# Antibody Fv changes against a Bacteroidia LysM protein

The target is a LysM peptidoglycan-binding domain-containing protein from Bacteroidia.

Target sequence: MNSVVVKKGETLLQISKKYGCSIEDLKNWNNLKGNNIKINQRLVVSRSNSSKDTTTVQEKSTKGKLKYYTVKEGDTLWEIAQQFDGVTVEDIKRLNNLKNNKIQKGQRLKIQVIN

Starting Fv, with heavy (HC) and light (LC) chains each numbered sequentially: VH: QVQLQESGPGLVKPSETLSLTCTVSGGSLLIRGVQWGWIRQPPGKGLEWIGSINYSRRANYNPSLKSRVTISVDTSKNQFSLKMNSMTAADTAVYYCARIEIIRDDDPSGRESVFFLYWGQGTLVTVSS VL: QSALTQPPSVSGAPGQRVAISCTGSSANISDDYAVHWYQQLPRTAPKLLIYGNNKRPSGVPDRFSGSQSGTSASLVITGLQPEDEADYFCQSLDSSGNDLVFGTGTKVTVL

Co-folded model of the target and the binder:
Amino acid sequence: MNSVVVKKGETLLQISKKYGCSIEDLKNWNNLKGNNIKINQRLVVSRSNSSKDTTTVQEKSTKGKLKYYTVKEGDTLWEIAQQFDGVTVEDIKRLNNLKNNKIQKGQRLKIQVIN
Amino acid sequence: QVQLQESGPGLVKPSETLSLTCTVSGGSLLIRGVQWGWIRQPPGKGLEWIGSINYSRRANYNPSLKSRVTISVDTSKNQFSLKMNSMTAADTAVYYCARIEIIRDDDPSGRESVFFLYWGQGTLVTVSS
Amino acid sequence: QSALTQPPSVSGAPGQRVAISCTGSSANISDDYAVHWYQQLPRTAPKLLIYGNNKRPSGVPDRFSGSQSGTSASLVITGLQPEDEADYFCQSLDSSGNDLVFGTGTKVTVL
Repeated sequence: MNSVVVKKGETLLQISKKYGCSIEDLKNWNNLKGNNIKINQRLVVSRSNSSKDTTTVQEKSTKGKLKYYTVKEGDTLWEIAQQFDGVTVEDIKRLNNLKNNKIQKGQRLKIQVIN
Repeated sequence: QVQLQESGPGLVKPSETLSLTCTVSGGSLLIRGVQWGWIRQPPGKGLEWIGSINYSRRANYNPSLKSRVTISVDTSKNQFSLKMNSMTAADTAVYYCARIEIIRDDDPSGRESVFFLYWGQGTLVTVSS
Repeated sequence: QSALTQPPSVSGAPGQRVAISCTGSSANISDDYAVHWYQQLPRTAPKLLIYGNNKRPSGVPDRFSGSQSGTSASLVITGLQPEDEADYFCQSLDSSGNDLVFGTGTKVTVL
């Protein structure tokens, strides 16, 4: 299930950031012509490859999970990635929109763990 | 001063498991910013990283070797170890243990340095029947 | 397994300058991951020579210097001396940021 119900005060921008998609994707998936959404409106928030019969059981698995890591004093991305199986430094950088390896104590990093 | 010394058999039969131990003196094993690694060098050839183990006892392995390598730590003896299964003649090499340093550079980009600060003397392992 | 590419050999007369390149063939050298260099004298273990692209550990003479630009790094030896005859290896992280990779090695011959 890849849809959400719009809560009071939510905008397309907030929802797109929360679910890792673009406003354009949200508009396309939901046939929206403008940026206005209503409380209790159901929005599709993830893409489907229904036009292609290429979905694998692995891709529909719920095994991949989003975790969070709070940066500690002296951390490097190399050491952080090692705490999570199958996670590379470049995966962390892409998921968190990092342009280089600069990180600060207290920063929360999204980590996508894949089985 | 931190010193490392490899120990283990110099001769291993094909298909058997190599077991090497590195004894560390002059410092503790489980320190943030430090890892302990194994590197090998076939005779007349280059260096190949095998894997390393961090302060939380998690290991990181060379993907080409990962299926047959295990690195572990014994803090009571201040040692870390390498096991490598299913040895073949291609695994004949000098095996080194090393201390790995991990630092982020002072510059604003957060450049990461991961390098082998101290090396053991190495031990030749020959795989022969 | 991936490796960084180095020339197989370089040579120079005593007092001359030699340079050793280190380039990524299957892994990129980048500003995010520093390059390190090791000297290996015959039948000895490698010894850290340069770390963090251009930093010398205590005891390494200032005639050894390193640099990085783009996808390439370089080790320069000035004032070449007979005891510099050795194998030299670069090392960095690969393009994933996870795997430690060495260069193919360069033999320096002092003529």

All structures and binding outcomes here are computer predictions, not measurements.

## Round 1: HC Ser28Pro and HC Ile102Val

For this pair, predicted binding is steady, so the starting design remains the baseline. HC position 28, in CDR-H1, has no lasting contact either way. In CDR-H3, valine covers the target's Thr76, Trp78 and Glu79 as isoleucine does, suggesting that the extra carbon is dispensable.

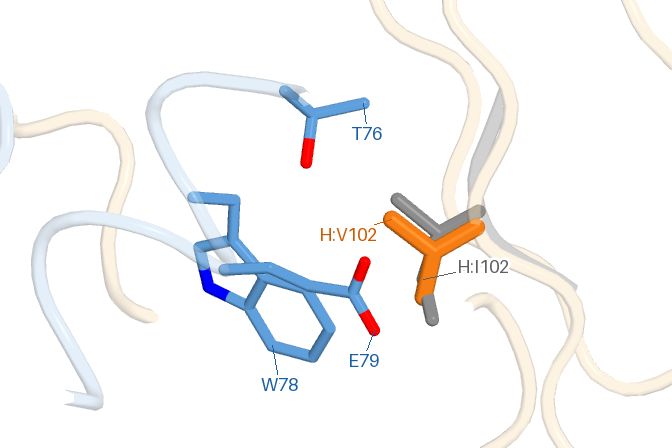
HC Ile102Val beside the target's Thr76, Trp78 and Glu79, with the old side chain gray, the new one orange and target residues blue. In every panel, a dashed line is a polar contact in that particular model; the text goes by what most predictions agree on, which may be fewer bonds.

## Round 2: HC Arg32Gly and HC Arg104Asp

These changes leave modelled binding as is, and the baseline stands. HC Arg32 gives up a salt bridge to the target's Asp75 but also escapes the like charge of Lys72, which may compensate. HC Arg104 loses its hydrogen bonds to the target backbone at Asp75 and Ile103. Neither replacement makes lasting contact.

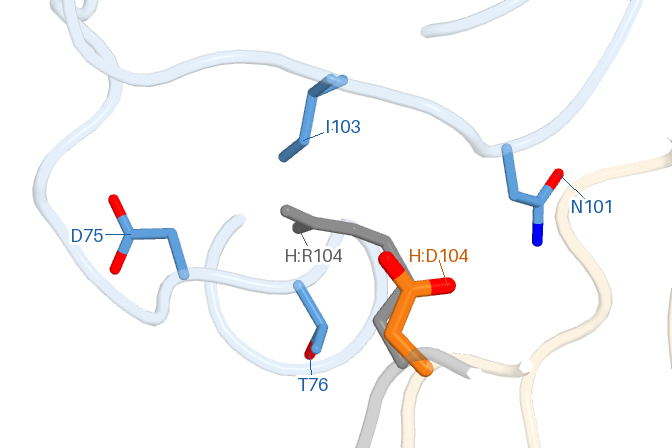
HC Arg104Asp with the target's Asp75, Thr76, Asn101 and Ile103.

## Round 3: HC Gly33Asp and HC Asn60Gly

Bottom line: predicted binding is unaffected, and neither change is kept. HC Gly33 hydrogen-bonds through its backbone to the target's Glu79, whereas aspartate sets a like charge beside it. In CDR-H2, HC Gly60 drops the asparagine's contact with the target's Gln82. Both look unfavorable, so the contacts do not explain the tie.

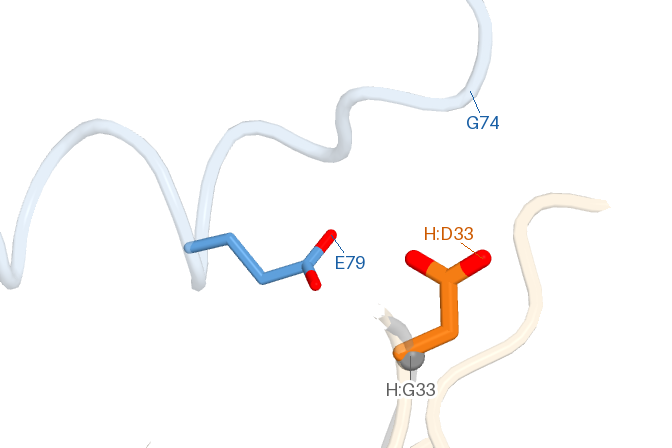
HC Gly33Asp near the target's Gly74 and Glu79, with the old binder laid onto the new pose.

## Round 4: HC Gly33His and HC Pro108Asp

This mutant should bind more avidly than the baseline and replaces it. HC His33 rests against the target's Gly74 and Glu79 and hydrogen-bonds to the latter, a plausible gain from a ring that can donate to a carboxylate. HC position 108 only grazes the target before and after. The pose also shifts, and neither change can be credited alone.

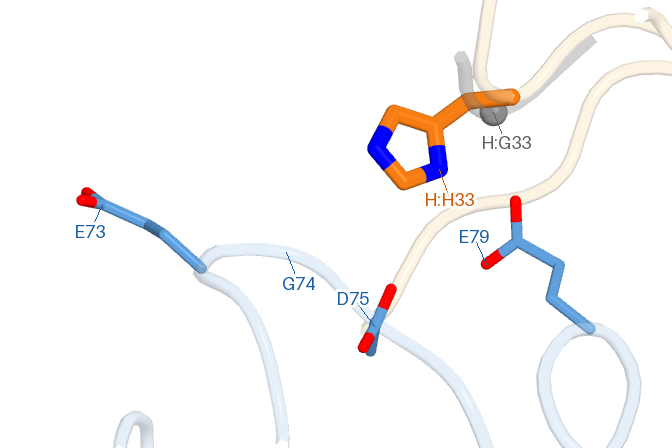
HC Gly33His with the target's Glu73, Gly74, Asp75 and Glu79.

## Round 5: HC Arg58Asn and HC Arg104Glu

Here two arginines are replaced. Predicted binding is greatly diminished, and the baseline stays. The variant has no reliable pose. In the baseline, HC Arg58 lies against the target's Gln83 and pairs with Asp85, while HC Arg104 bonds to the target backbone. Since an acid at HC 104 is tolerated in round 2, losing HC Arg58 is the likelier cause.

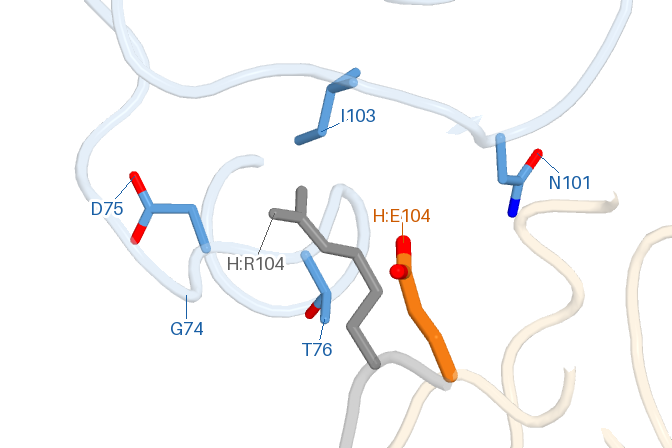
HC Arg104Glu with the target's Gly74, Asp75, Thr76, Asn101 and Ile103.

## Round 6: HC Arg32Glu and LC Asp32Gln

For these two changes, computed binding is level, and neither carries forward. As the pose shifts, HC Glu32 pairs with the target's Lys72 and sits near Asp75, arginine's former partner. This mixed patch seems to accept either charge. In CDR-L1, LC Gln32 loses the salt bridge to the target's Lys93 but bonds to the backbone of Asn101.

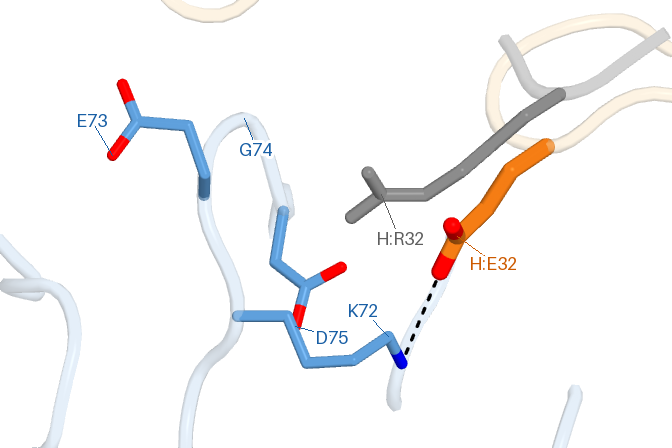
HC Arg32Glu with the target's Lys72, Glu73, Gly74 and Asp75.

## Round 7: HC Arg32Ser and HC Glu112Leu

This combination weakens predicted binding and is dropped. HC Glu112 hydrogen-bonds to the target's Asn101 and to the backbone of Leu77 and Trp78. Leucine lies against Thr76 and Trp78 but cannot make those bonds. HC Ser32 loses the salt bridge to the target's Asp75, but earlier rounds tolerate that, so the missing glutamate probably matters more.

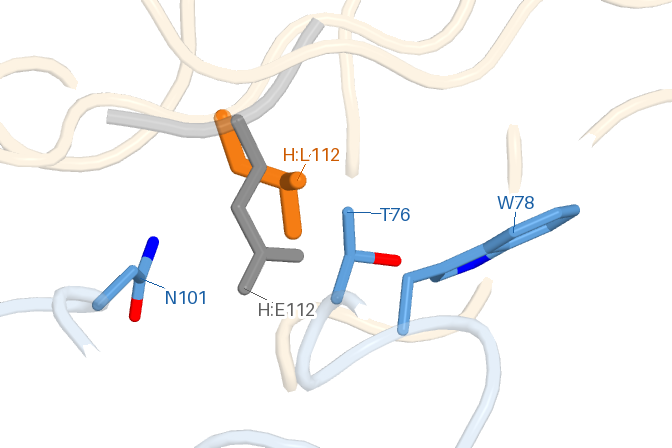
HC Glu112Leu near the target's Thr76, Trp78 and Asn101, with the old binder laid onto the new pose.

## Round 8: HC Ile102Val and HC Val114Ala

Bottom line: improved predicted binding, and both changes join the baseline. The smaller side chains keep their contacts, HC Val102 with the target's Thr76, Trp78 and Glu79, and HC Ala114 with Trp78. Less bulk may let the indole ring settle better. Round 1 hints that alanine is the helpful change, but it is never tested alone.

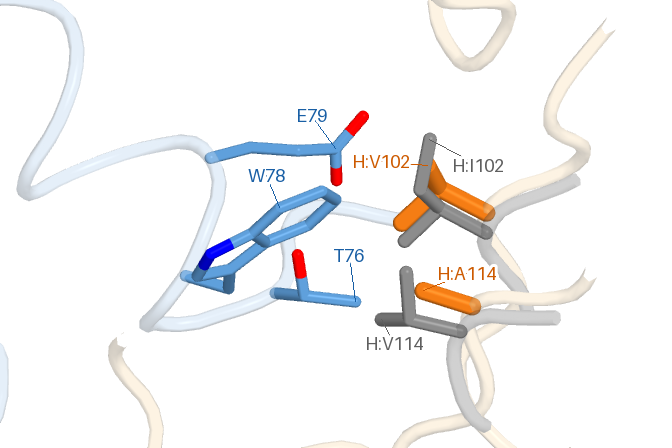
HC Ile102Val and HC Val114Ala with the target's Thr76, Trp78 and Glu79.

## Round 9: HC Val102Glu and LC Tyr33Arg

This mutant should bind far less avidly than the baseline and is discarded. No dependable pose emerges. Glutamate would put a negative charge where HC Val102 meets the target's Trp78 and Glu79, and arginine replaces a tyrosine that hydrogen-bonds to the target's Asn101. Either could be responsible.

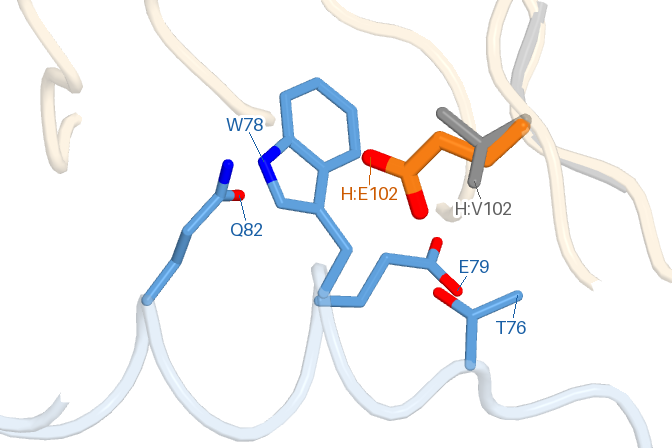
HC Val102Glu near the target's Thr76, Trp78, Glu79 and Gln82, with the variant laid onto the earlier design's pose.

## Round 10: HC Arg32Ala and LC Leu100Asn

Here changes in CDR-H1 and CDR-L3 are examined. Modelled binding falls sharply, so the baseline holds. LC Leu100 sits against the target's Trp78, which the polar asparagine hardly reaches, and the pose moves. HC Ala32 loses the arginine's contacts, but so does glycine in round 2. That points to the lost hydrophobic cover on the target's Trp78.

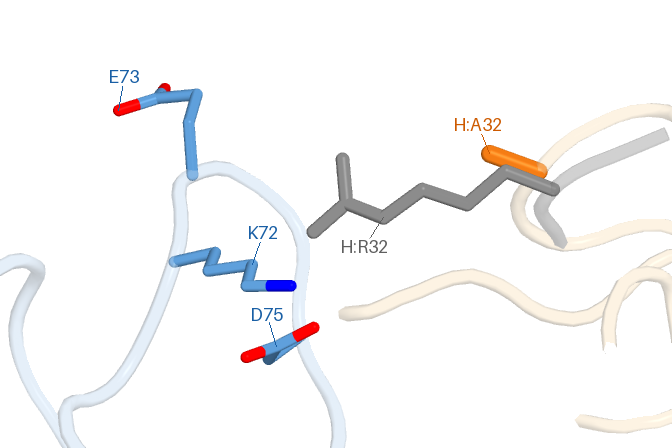
HC Arg32Ala with the target's Lys72, Glu73 and Asp75.

## Round 11: HC Ser52Asp and LC Asp32Glu

For this pair, predicted binding is much lower, and both are left behind. LC Glu32 keeps the salt bridge to the target's Lys93 and adds a bond to the Asn101 backbone. In CDR-H2, HC Ser52 only brushes the target's Trp78, while aspartate presses against it. Burying a carboxylate beside that ring is the more plausible cost.

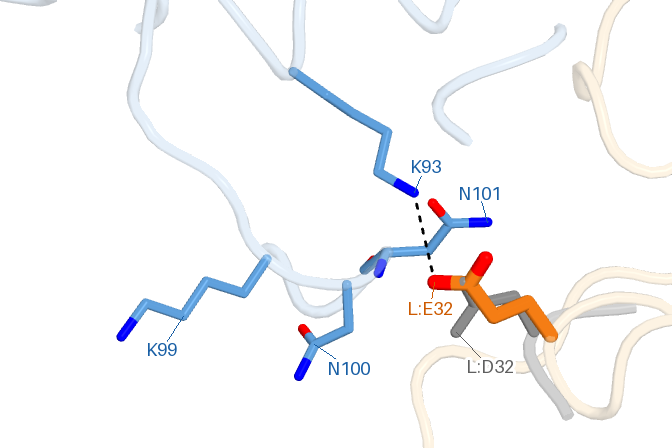
LC Asp32Glu with the target's Lys93, Lys99, Asn100 and Asn101.

## Round 12: HC Gly110Phe and LC Tyr33Pro

These changes greatly weaken computed binding and are not kept. HC Phe110 gains contact with the target's Asn101 and Lys102, which glycine scarcely reaches. However, LC Pro33 loses the tyrosine's bond to the target's Asn101, the pose shifts, and LC Asp32 parts from the target's Lys93. Proline may distort CDR-L1, though the bulky phenylalanine could also contribute.

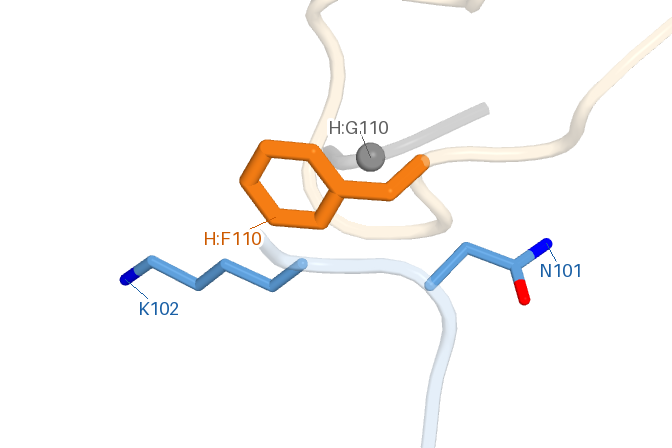
HC Gly110Phe with the target's Asn101 and Lys102.

## Round 13: HC Arg104Gly and LC Asn98Phe

Bottom line: predicted binding is unaffected, as is the baseline. LC Asn98 hydrogen-bonds to the target's Trp78, Val89 and Glu90. Phenylalanine instead lies against Trp78, Ala81 and Gln82, perhaps an even trade of polar bonds for packing. HC Gly104 sheds the arginine's bonds to the target backbone, which again appear dispensable.

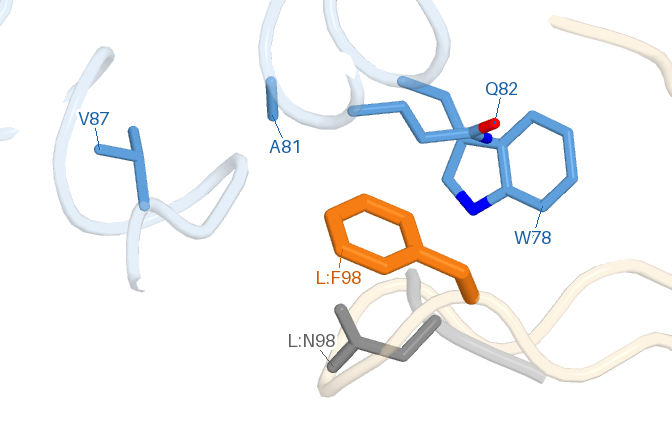
LC Asn98Phe near the target's Trp78, Ala81, Gln82 and Val87, with the old binder laid onto the new pose.

## Round 14: HC Ser109Thr and LC Gly97Thr

This mutant should bind more avidly and becomes the baseline. Like the residues they replace, both threonines only skim the target, HC Thr109 at Asn100 to Lys102 and LC Thr97 at Thr88. Elsewhere, HC Arg58 and HC Asn60 gain contacts with the target's Gln82. The β-branched residues may steady their CDR3 loops, but their own contacts do not explain the gain.

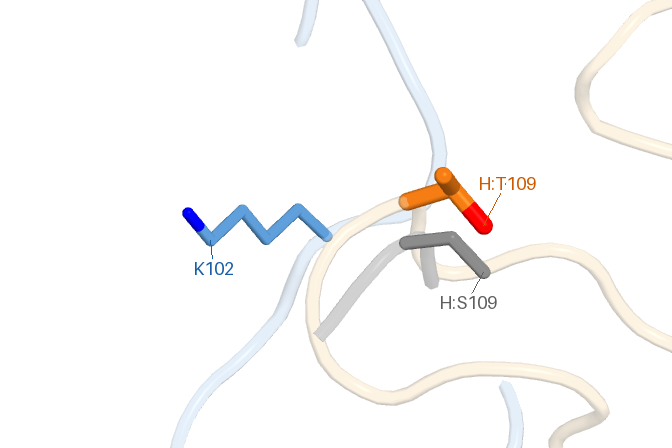
HC Ser109Thr with the target's Lys102.

## Round 15: HC Ile103Thr and LC Asp32Asn

Here two more changes are examined. Predicted binding is unmoved, and neither is adopted. HC position 103 stays at the fringe of the target's Thr76. LC Asn32 still lies against the target's Asn100 and Asn101 but loses the Lys93 salt bridge. A new bridge from HC Asp108 to the target's Lys102 may offset this.

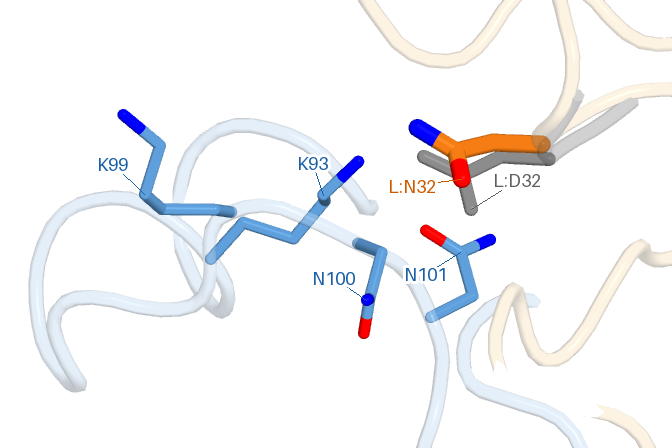
LC Asp32Asn with the target's Lys93, Lys99, Asn100 and Asn101.

## Round 16: LC Asp32Asn and LC Asp99Gly

For these changes, modelled binding is steady, and the baseline is retained. LC Asp99 has no lasting contact, while glycine bonds through its backbone to the target's Trp78. LC Asn32 again forgoes the salt bridge to the target's Lys93, suggesting that this charge pair is optional.

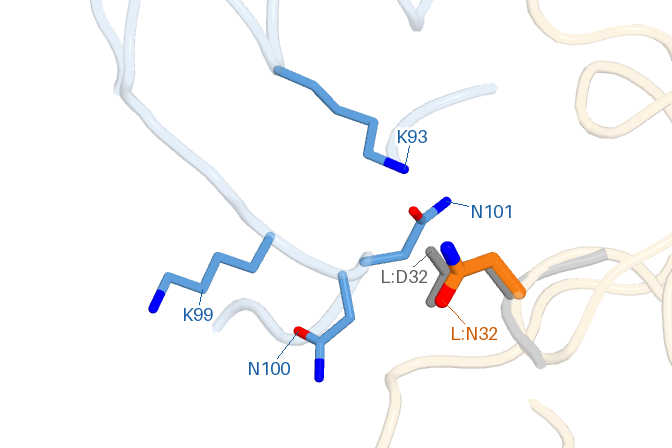
LC Asp32Asn beside the target's Lys93, Lys99, Asn100 and Asn101.

## Round 17: HC Val102His and LC Leu93Val

This pair weakens predicted binding and is set aside. HC His102 adds hydrogen bonds to the target's Thr76 and Glu79, and LC Val93, like leucine, touches the target's Trp78. Yet the pose shifts, and HC Glu112 loses packing against the target's Leu77 and Asn101. Histidine may crowd the site, or the shorter valine may support the tryptophan less well.

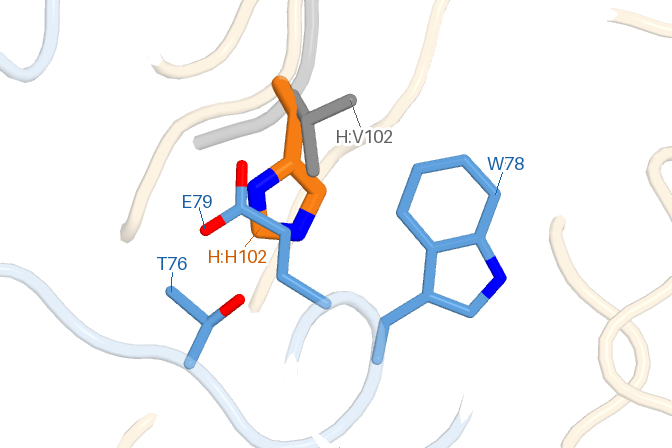
HC Val102His near the target's Thr76, Trp78 and Glu79, with the old binder laid onto the new pose.

## Final design

The best design is the round 14 baseline, carrying HC Gly33His, Ile102Val, Pro108Asp, Ser109Thr and Val114Ala, plus LC Gly97Thr. It is predicted to bind far better than the start, with a confidently modelled interface.

Final sequence: VH: QVQLQESGPGLVKPSETLSLTCTVSGGSLLIRHVQWGWIRQPPGKGLEWIGSINYSRRANYNPSLKSRVTISVDTSKNQFSLKMNSMTAADTAVYYCARIEVIRDDDDTGRESAFFLYWGQGTLVTVSS VL: QSALTQPPSVSGAPGQRVAISCTGSSANISDDYAVHWYQQLPRTAPKLLIYGNNKRPSGVPDRFSGSQSGTSASLVITGLQPEDEADYFCQSLDSSTNDLVFGTGTKVTVL

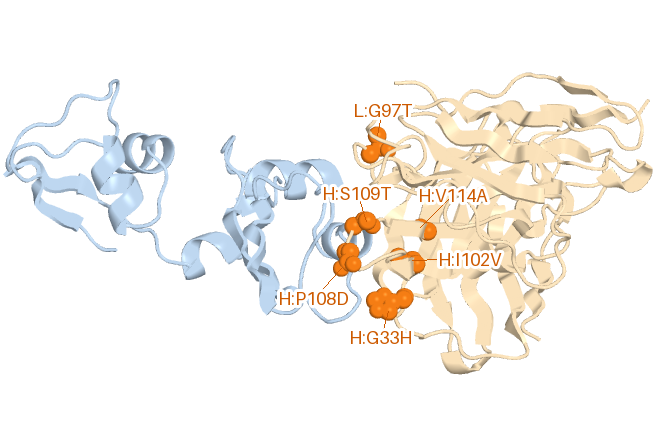
The final complex, with the target pale blue, the binder pale orange and side chains that differ from the start as orange spheres.

## What the predictions favor

Because changes come in pairs, these preferences are inferences. The interface centers on the target's Trp78, where the predictions favor compact nonpolar residues at HC 102 and 114 and leucines at LC 93 and 100.

Around that core, they favor polar partners: HC His33 for the target's Glu79, HC Arg58 for Asp85, HC Glu112 for the Leu77 and Trp78 backbone, and LC Tyr33 for Asn101. Threonines at HC 109 and LC 97 appear helpful together. HC 32, HC 104, LC 32 and LC 98 each accept quite different side chains in some pairings.

The predictions argue against acids beside the target's Trp78, as at HC 52 or 102, against a polar residue at LC 100, and against replacing HC Arg58, HC Glu112 or LC Tyr33. Extra contacts do not by themselves bring stronger predicted binding, especially when established ones are lost.